User: Here are a tail fiber protein from Pseudomonas, possibly just one domain of it, and a 65-residue minibinder. How does the starting design sit on this target?

Target: MGIKLVSPGALAPWYTKVIPPVSRGLEGWFCFDTSLDRIGYNRASGKANARLVGVPSVFSTHARFKGGVNFLETAIAETEEFTVIVVGKSAGPLGGTGTATAVPYVGNYAGASPGLAGGLQLYHISDTTLTGQANRLNSTGDGSTSAQSQISDVAANWGIRCLRSSGSGGNQTWNLTTGVRGNQQLATKRLLASVPLRIGGTYASTFGGESDVSHVAVYSVALSDDEITVVAAAMRKRMARLGVIV

Starting design: GRYKIEGKNEDGKFILTIIDLDANMKRIYTIDDKEKTIKIEVTYGKITVTSTMSYDDDDEDIIFL

Predicted structure:
């Protein structure tokens, strides 16, 4: 067998592995312009597929997930440092600003019980606010904080959205379509959840909003700004081939 | 899209260069079949990034993006 050389101008079949332009720490590469039976296929070489839970709607360019109802459960364990990049949007108005209607894109946050709450998630909390969360010890070391990085972000617009967490750099949220960035500088120890990452859902009893998601990349390292920019350029080109400008 | 693609063997490695003229991105893949590694060097405008991956059992098709 071995590595097959394919022209970069050709559309990759939905069932093949790919080498994106940045491979450092690559754990997941999911594309949802496929069919329901292939939606969980992880294109990152040597990485396990996601398990489908429920029955999301599948469109020519994306899948529609509903938190708590239908989503993908990956085999990807949370790491202390990470980068998550999602091409998606809310499926429509959230109808509120609380967690019940929040739209989860990627995460494993499950709340506290027992012990300190851990995990990460990237989600829209409202029609106009994107939240990146990677739980950490509070500043006194006896509790937890979601250590949120929040940015102005129109939830219903297609966009490339990133959550990154590094030890010394804190938690950062970045919309690479609009250029808007946020940074939570708290650099206390990460609090990891023991459950794998989900796409289109989380483990909390809320976050029941609907997402339209076309592309998800997961990295077990804090990618540099340059690395994220290069990955986003590749994702943007794929989206353009699907007729979606991001 | 418009591409320039070149492949060559050099010192026991396969070097694949892909230039995406529309996206202004150049990618150089250095495939070392002895070490089972792929080095990826990307130039995108003023940005230059390098990463390395390993590959193992070759049962899967892999497509360069």
């Amino acid at each position: 067998m071995g590595i097959k050389l394919v022209s970069p101008g050709a559309l990759a079949p939905w069932y093949t592995k790919v080498i994106p332009p940045v491979s450092r720490g690559l754990e997941g590469w999911f594309c949802f312009d496929t069919s329901l039976d292939r939606i969980g296929y992880n294109r990152a070489s040597g990485k396990a597929n996601a398990r489908l839970v429920g029955v999301p709607s599948v469109f020519s360019t994306h899948a529609r997930f509903k938190g708590g109802v239908n989503f993908l459960e990956t085999a990807i364990a949370e790491t202390e440092e990470f980068t998550v990049i999602v091409v998606g949007k809310s499926a429509g108005p959230l109808g509120g600003t609380g967690t019940a209607t929040a739209v989860p894109y990627v995460g494993n946050y499950a709340g506290a019980s027992p012990g300190l709450a851990g995990g990460l998630q990237l989600y829209h909390i409202s029609d106009t606010t994107l939240t990146g969360q990677a739980n950490r010890l509070n500043s006194t070391g006896d509790g937890s904080t979601s250590a949120q990085s929040q940015i102005s972000d129109v939830a219903a617009n297609w966009g490339i959205r990133c959550l990154r967490s590094s030890g010394s750099g804190g938690n950062q949220t970045w919309n690479l379509t609009t250029g808007v960035r946020g940074n939570q500088q708290l650099a206390t120890k990460r609090l990891l959840a023991s459950v794998p990452l989900r796409i289109g859902g989380t483990y909390a009893s809320t976050f029941g909003g609907e997402s339209d998601v076309s592309h998800v990349a997961v990295y077990s390292v804090a990618l540099s700004d340059d690395e994220i920019t290069v990955v986003a350029a590749a994702m943007r080109k794929r989206m353009a081939r699907l007729g979606v400008i991001v | 899209g418009r591409y320039k693609i070149e492949g060559k063997n050099e010192d026991g490695k396969f070097i694949l260069t892909i230039i995406d003229l529309d996206a202004n991105m150049k990618r150089i893949y250095t495939i070392d079949d002895k070490e089972k590694t792929i080095k990826i060097e990307v130039t995108y405008g003023k940005i230059t990034v390098t990463s390395t991956m390993s590959y193992d059992d070759d049962d899967e098709d892999i497509i360069f993006l």

Model: The binder's strand 6 pairs backbone to backbone with target K17 and I19, with nearby side chains against target I3, V18 and I19. Binder strands 4 and 5 cover target P21, S23 and the helix carrying D226, T229, V230 and A233. All structures here are computed, and each change's effect is inferred from a model's assessment of the interface, not measured.

User: What happens in the opening round, with D33E and I63L in the binder?

Model: Loop residue D33 has no lasting target contact, while I63, in strand 6, rests against target V6, A12 and T16 and pairs with K17 and I19. Predicted affinity is higher, and this becomes the working design. E33 also stays clear of the target, and L63 keeps only the backbone bonds, so the contacts don't explain the gain.

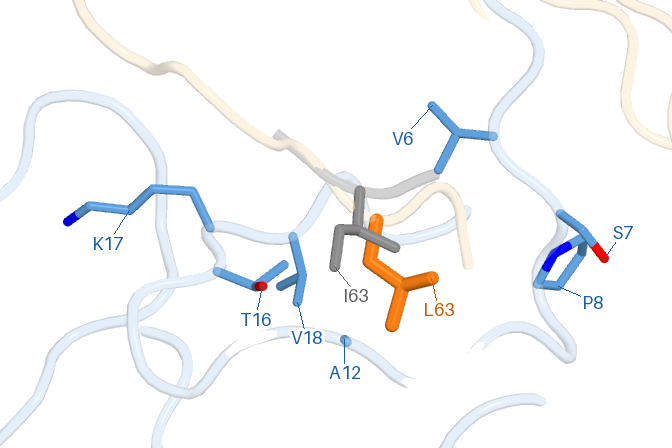
I63L near target V6, A12, T16 and K17, with the old side chain gray, the new one orange and target residues blue. These views use one predicted model apiece and draw its polar contacts as dashes; a bond that most other predictions lack is treated as absent in the text.

User: What about F14Y with D61A?

Model: F14, in strand 2, touches target L5, and D61, in strand 6, forms a salt bridge with target K4. The modelled interface deteriorates, so both are dropped. Y14 loses its contact, and A61 trades the salt bridge for a backbone bond to target K17. Either loss could be responsible.

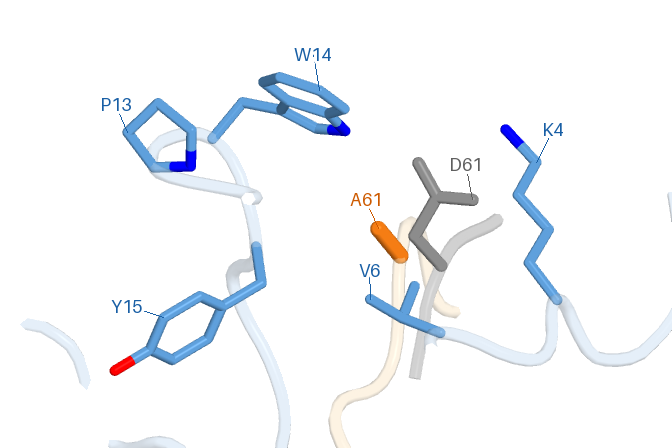
D61A near target K4, V6 and Y15.

User: And I47K with L63I?

Model: I47, in strand 5, lies against target D226 and T229, and L63 pairs with target K17 and I19. Predicted affinity is much lower, and the model cannot place the binder reliably. Since the starting design accommodates isoleucine at 63, suspicion falls on putting a charge at 47, though that change is never tested alone.

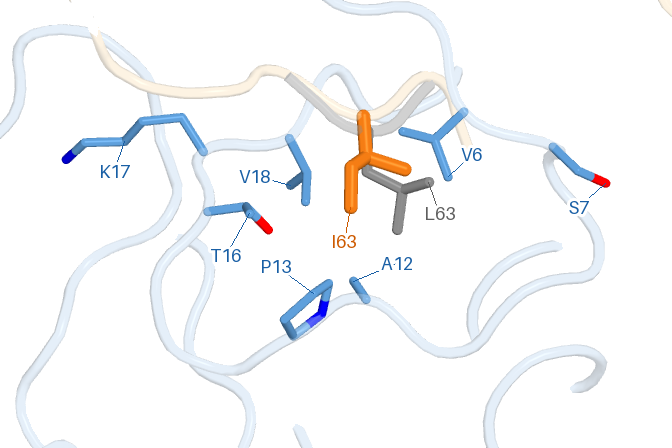
L63I near target V6, A12, T16 and K17.

User: What does Y44R do?

Model: Y44, in strand 4, covers T229, V230 and A233 on the target helix. The change is predicted to be strongly deleterious, leaving no trustworthy binding arrangement. This largely nonpolar patch probably suits a flat aromatic ring better than a flexible, charged side chain.

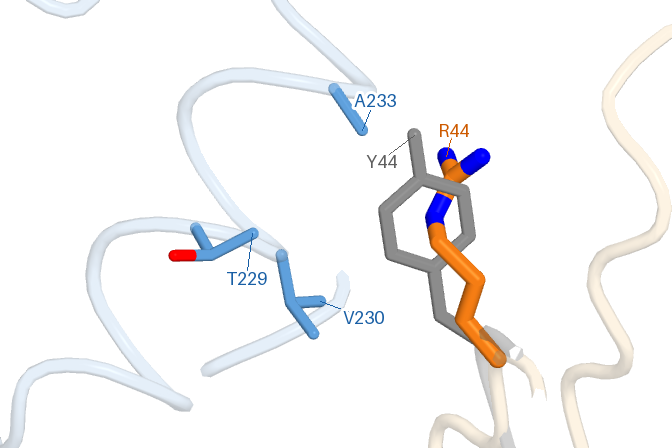
Y44R laid onto the earlier design's pose, beside target T229, V230 and A233.

User: How do Y55T and L63Y fare?

Model: Y55, in strand 5, has no persistent contact in the working design, and L63 supplies backbone pairing. The modelled interface deteriorates sharply. Yet T55 reaches target M1, and Y63 keeps the pairing while touching target K4, V6 and T16. These added contacts don't account for the loss, and neither change can be singled out.

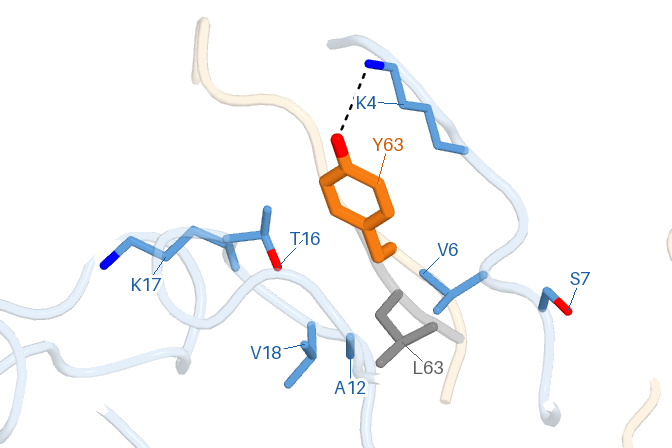
L63Y near target K4, V6, T16 and K17.

User: What about F64I?

Model: F64, in the loop after strand 6, touches target V6 and I19. The change is predicted to be neutral and is not kept. I64 settles against target I3, L5 and I19, suggesting that either hydrophobic side chain serves in this arrangement.

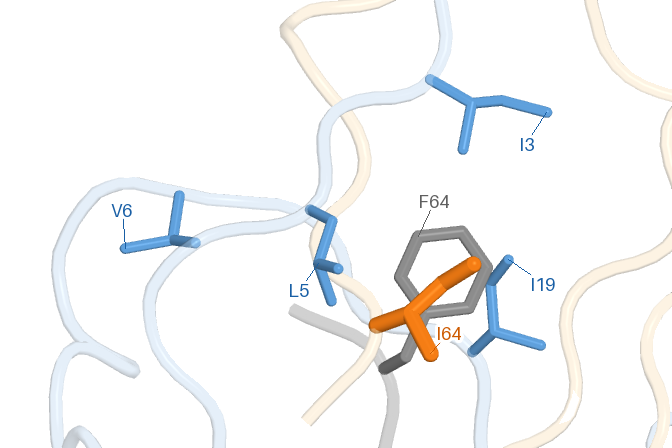
F64I near target I3, L5, V6 and I19.

User: What happens with D61L?

Model: D61 holds the salt bridge to target K4. The modelled interface improves greatly, and this becomes the working design. L61 lies against target I3, K17 and I19, and its backbone bonds to target G2 and K4.

Strand 6 appears to slip by one residue, since binder I62 now makes the backbone bonds to target K17 and I19 that L63 made. Covering nonpolar surface while joining the target's strands probably outweighs an exposed salt bridge. Alanine, tried alongside F14Y, may have been too small to do this.

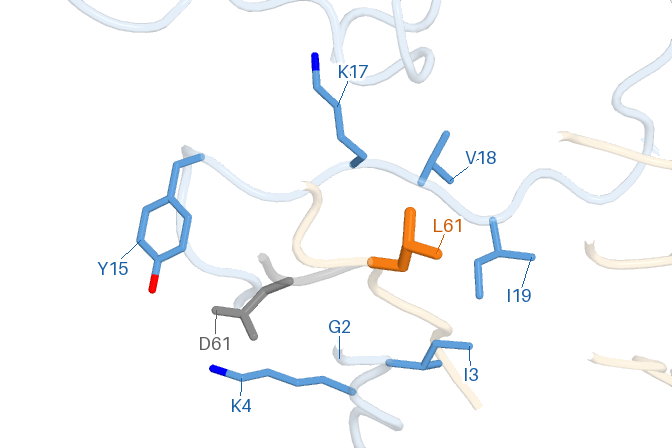
D61L near target G2, I3, K4, K17 and I19.

User: And I62T?

Model: Besides its backbone pairing, I62 touches target K4, V6, A12 and T16. Predicted affinity is higher, so the change joins the working design. T62 keeps the pairing and hydrogen-bonds to target T16. Threonine retains the branched shape that suits a strand while offering a hydroxyl to a polar neighbor. Binder F64 also gains contacts with target V18 and P21 and a backbone bond to I19, which may contribute.

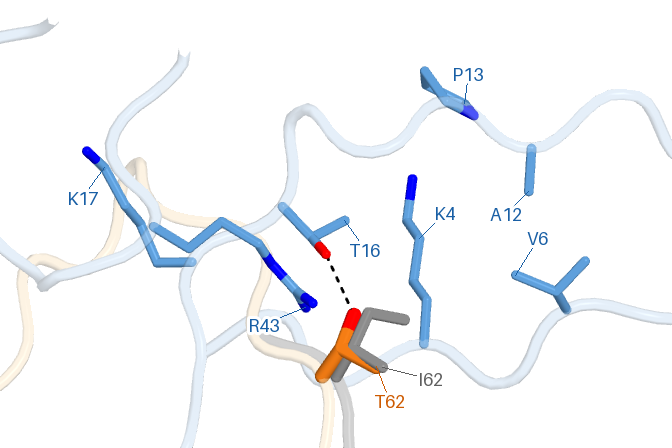
I62T near target K4, V6, T16 and K17.

User: What does I47F do?

Model: I47 still sits against target D226 and T229. The change is predicted to be deleterious. F47 adds target V230, but binder I40 loses target P21 and binder F64 loses its backbone bond to target I19. The larger ring may nudge the binder out of position.

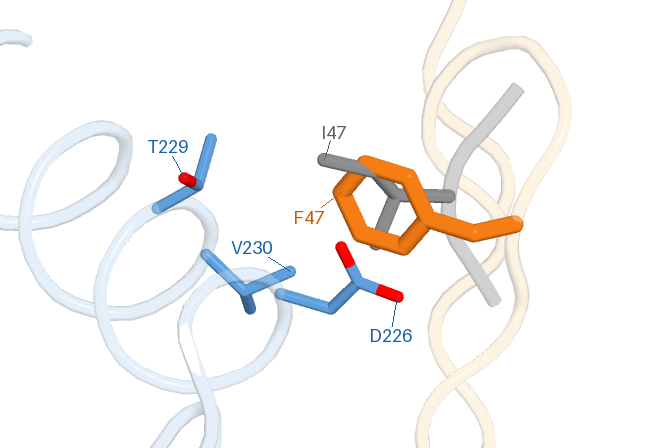
I47F beside target D226, T229 and V230.

User: How about T52N?

Model: T52, in strand 5, hydrogen-bonds to target S23 through the backbone. Predicted affinity is essentially unchanged, and threonine stays. N52 makes the same bond, which plausibly depends little on the side chain.

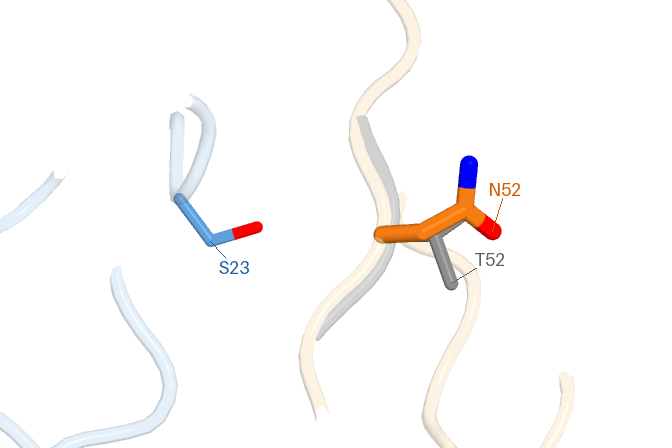
T52N beside target S23.

User: And V49A?

Model: V49, also in strand 5, nestles against target D226, E227 and V230. The modelled interface deteriorates. A49 reaches only E227, so the smaller side chain probably leaves a gap against the helix.

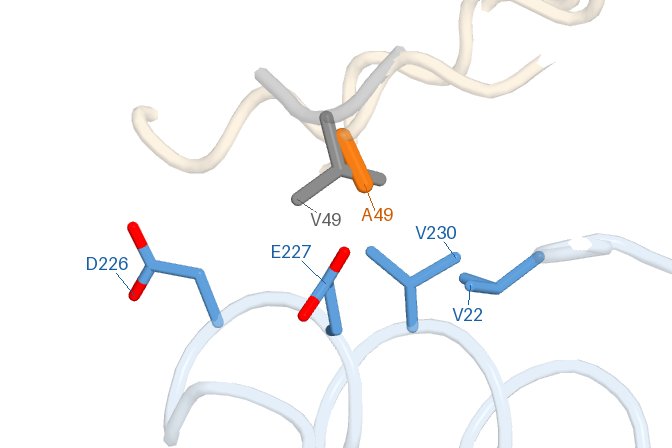
V49A near target D226, E227 and V230.

User: What happens with L61Y?

Model: L61 covers target I3, K17 and I19 and pairs with G2 and K4. The swap is predicted to be neutral, so leucine remains. Y61 keeps target K17 and I19 and hydrogen-bonds to S45, but gives up I3 and the backbone bonds. The gains and losses seem to balance, suggesting room for different large side chains.

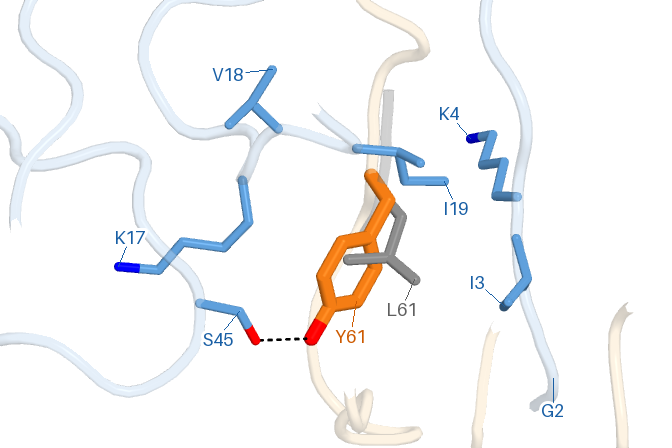
L61Y near target I3, K17, I19 and S45.

User: What about D59G with F64W?

Model: Loop residue D59 touches target K17 and hydrogen-bonds to S45. F64 now sits among target V18, P21, W29, H215, A234 and R238, with its backbone bonded to I19. Predicted affinity is far lower. G59 makes no lasting contact, and W64 retains only V18 and R238. Tryptophan may be too bulky for the pocket, or glycine may loosen the loop, and this round cannot separate the two.

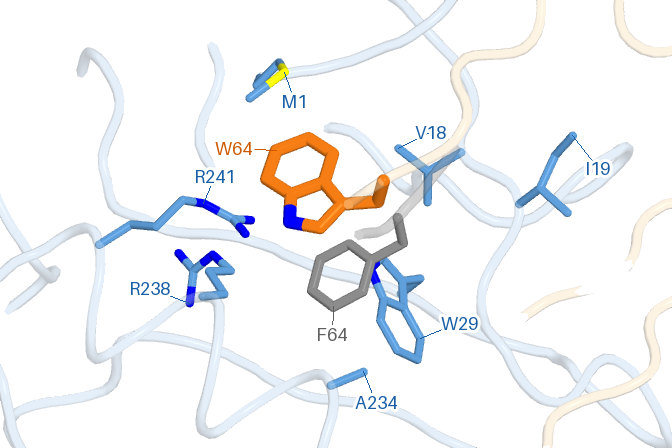
F64W near target V18, I19, W29, A234 and R238.

User: How do Y55N and D59L fare?

Model: Y55 now touches target M1, and D59 meets target K17 and S45. Together the changes are predicted to be deleterious. N55 only grazes target I3, and L59 only brushes G2. Binder D58 takes over the bond to S45, but binder E60 and L61 lose backbone bonds to target K17 and G2, so the start of strand 6 may be fraying.

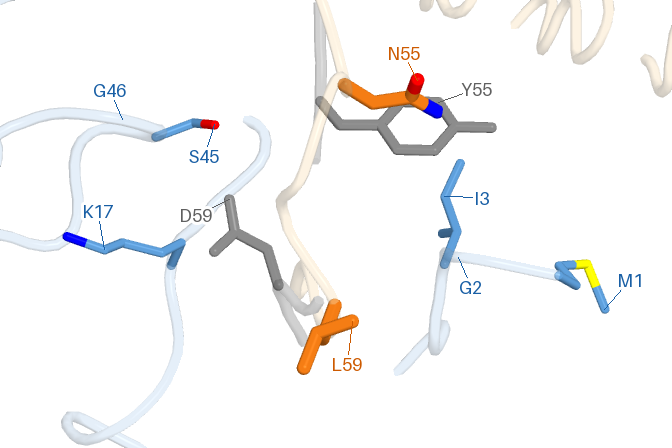
D59L and Y55N near target M1, G2, I3, K17 and S45.

User: What does E60V do?

Model: E60, in strand 6, forms a salt bridge with target K4 and a backbone bond with K17. The modelled interface is about as good as before, and the change is not adopted. V60 keeps the backbone bond and leans on target Y15 and T16, which may offset the lost charge pair.

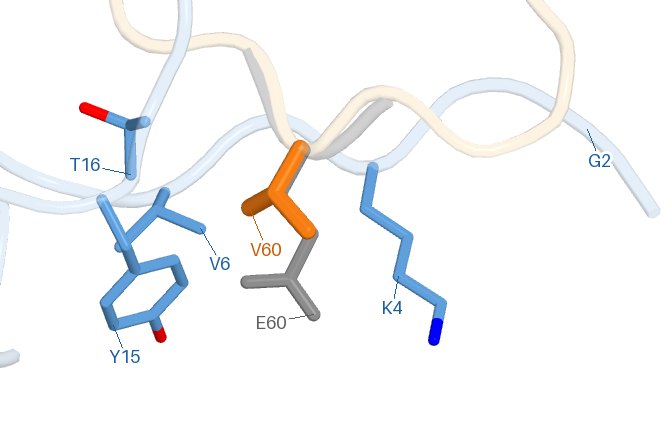
E60V near target K4, Y15 and T16.

User: And D57Y with F64I?

Model: Loop residue D57 makes only glancing contact with target M1, while F64 fills the pocket around target V18, P21 and W29. Predicted affinity is lower. Y57 gains a backbone bond to M1, but I64 touches only target R241. F64I was neutral before strand 6 shifted, so the ring may matter more in its new surroundings, although D57Y could share the blame.

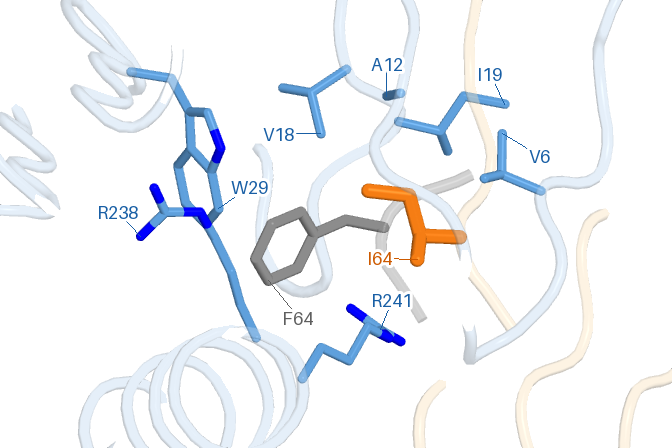
F64I near target V18, W29, R238 and R241.

User: What happens with D59N and L63E?

Model: D59 meets target K17 and S45, and L63 now rests on target I19. The pair is predicted to be severely deleterious, with no dependable placement of the binder. A carboxylate against nonpolar I19 is a plausible cause, but D59N also removes a negative charge beside target K17.

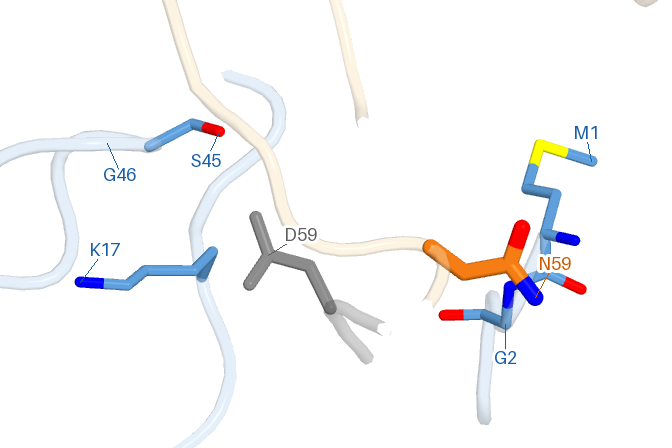
D59N laid onto the earlier design's pose, near target K17, S45 and G46.

User: Which design comes out best overall?

Model: The working design after I62T, which carries D33E, D61L, I62T and I63L. Its modelled interface is confident, and its predicted affinity is much higher than the starting design's.

Final design: GRYKIEGKNEDGKFILTIIDLDANMKRIYTIDEKEKTIKIEVTYGKITVTSTMSYDDDDELTLFL

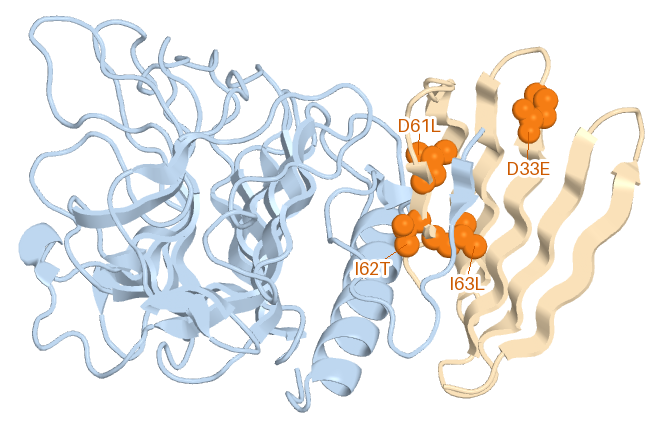
The whole final complex, with the target pale blue, the binder pale orange and side chains that differ from the start as orange spheres.

User: So what does this target want from a binder?

Model: The predictions favor a strand that pairs with target G2, K4, K17 and I19. Along it, they favor a large, mostly nonpolar side chain such as leucine or tyrosine at binder position 61, and threonine at 62 to bond with target T16. Leucine at 63 over target I19 and phenylalanine at 64 in the pocket by target W29 also look worth keeping, as do binder Y55 and D59, though the evidence for these comes from paired changes.

Against the target helix, the predictions favor the ring of binder Y44 and the medium-sized branched side chains of I47 and V49. They argue against arginine at 44, a bulky ring at 47 and shrinking 49, and more tentatively against charges at 47 or 63. Binder positions 52 and 60 look more forgiving, with the substitutions tried there preserving their backbone bonds.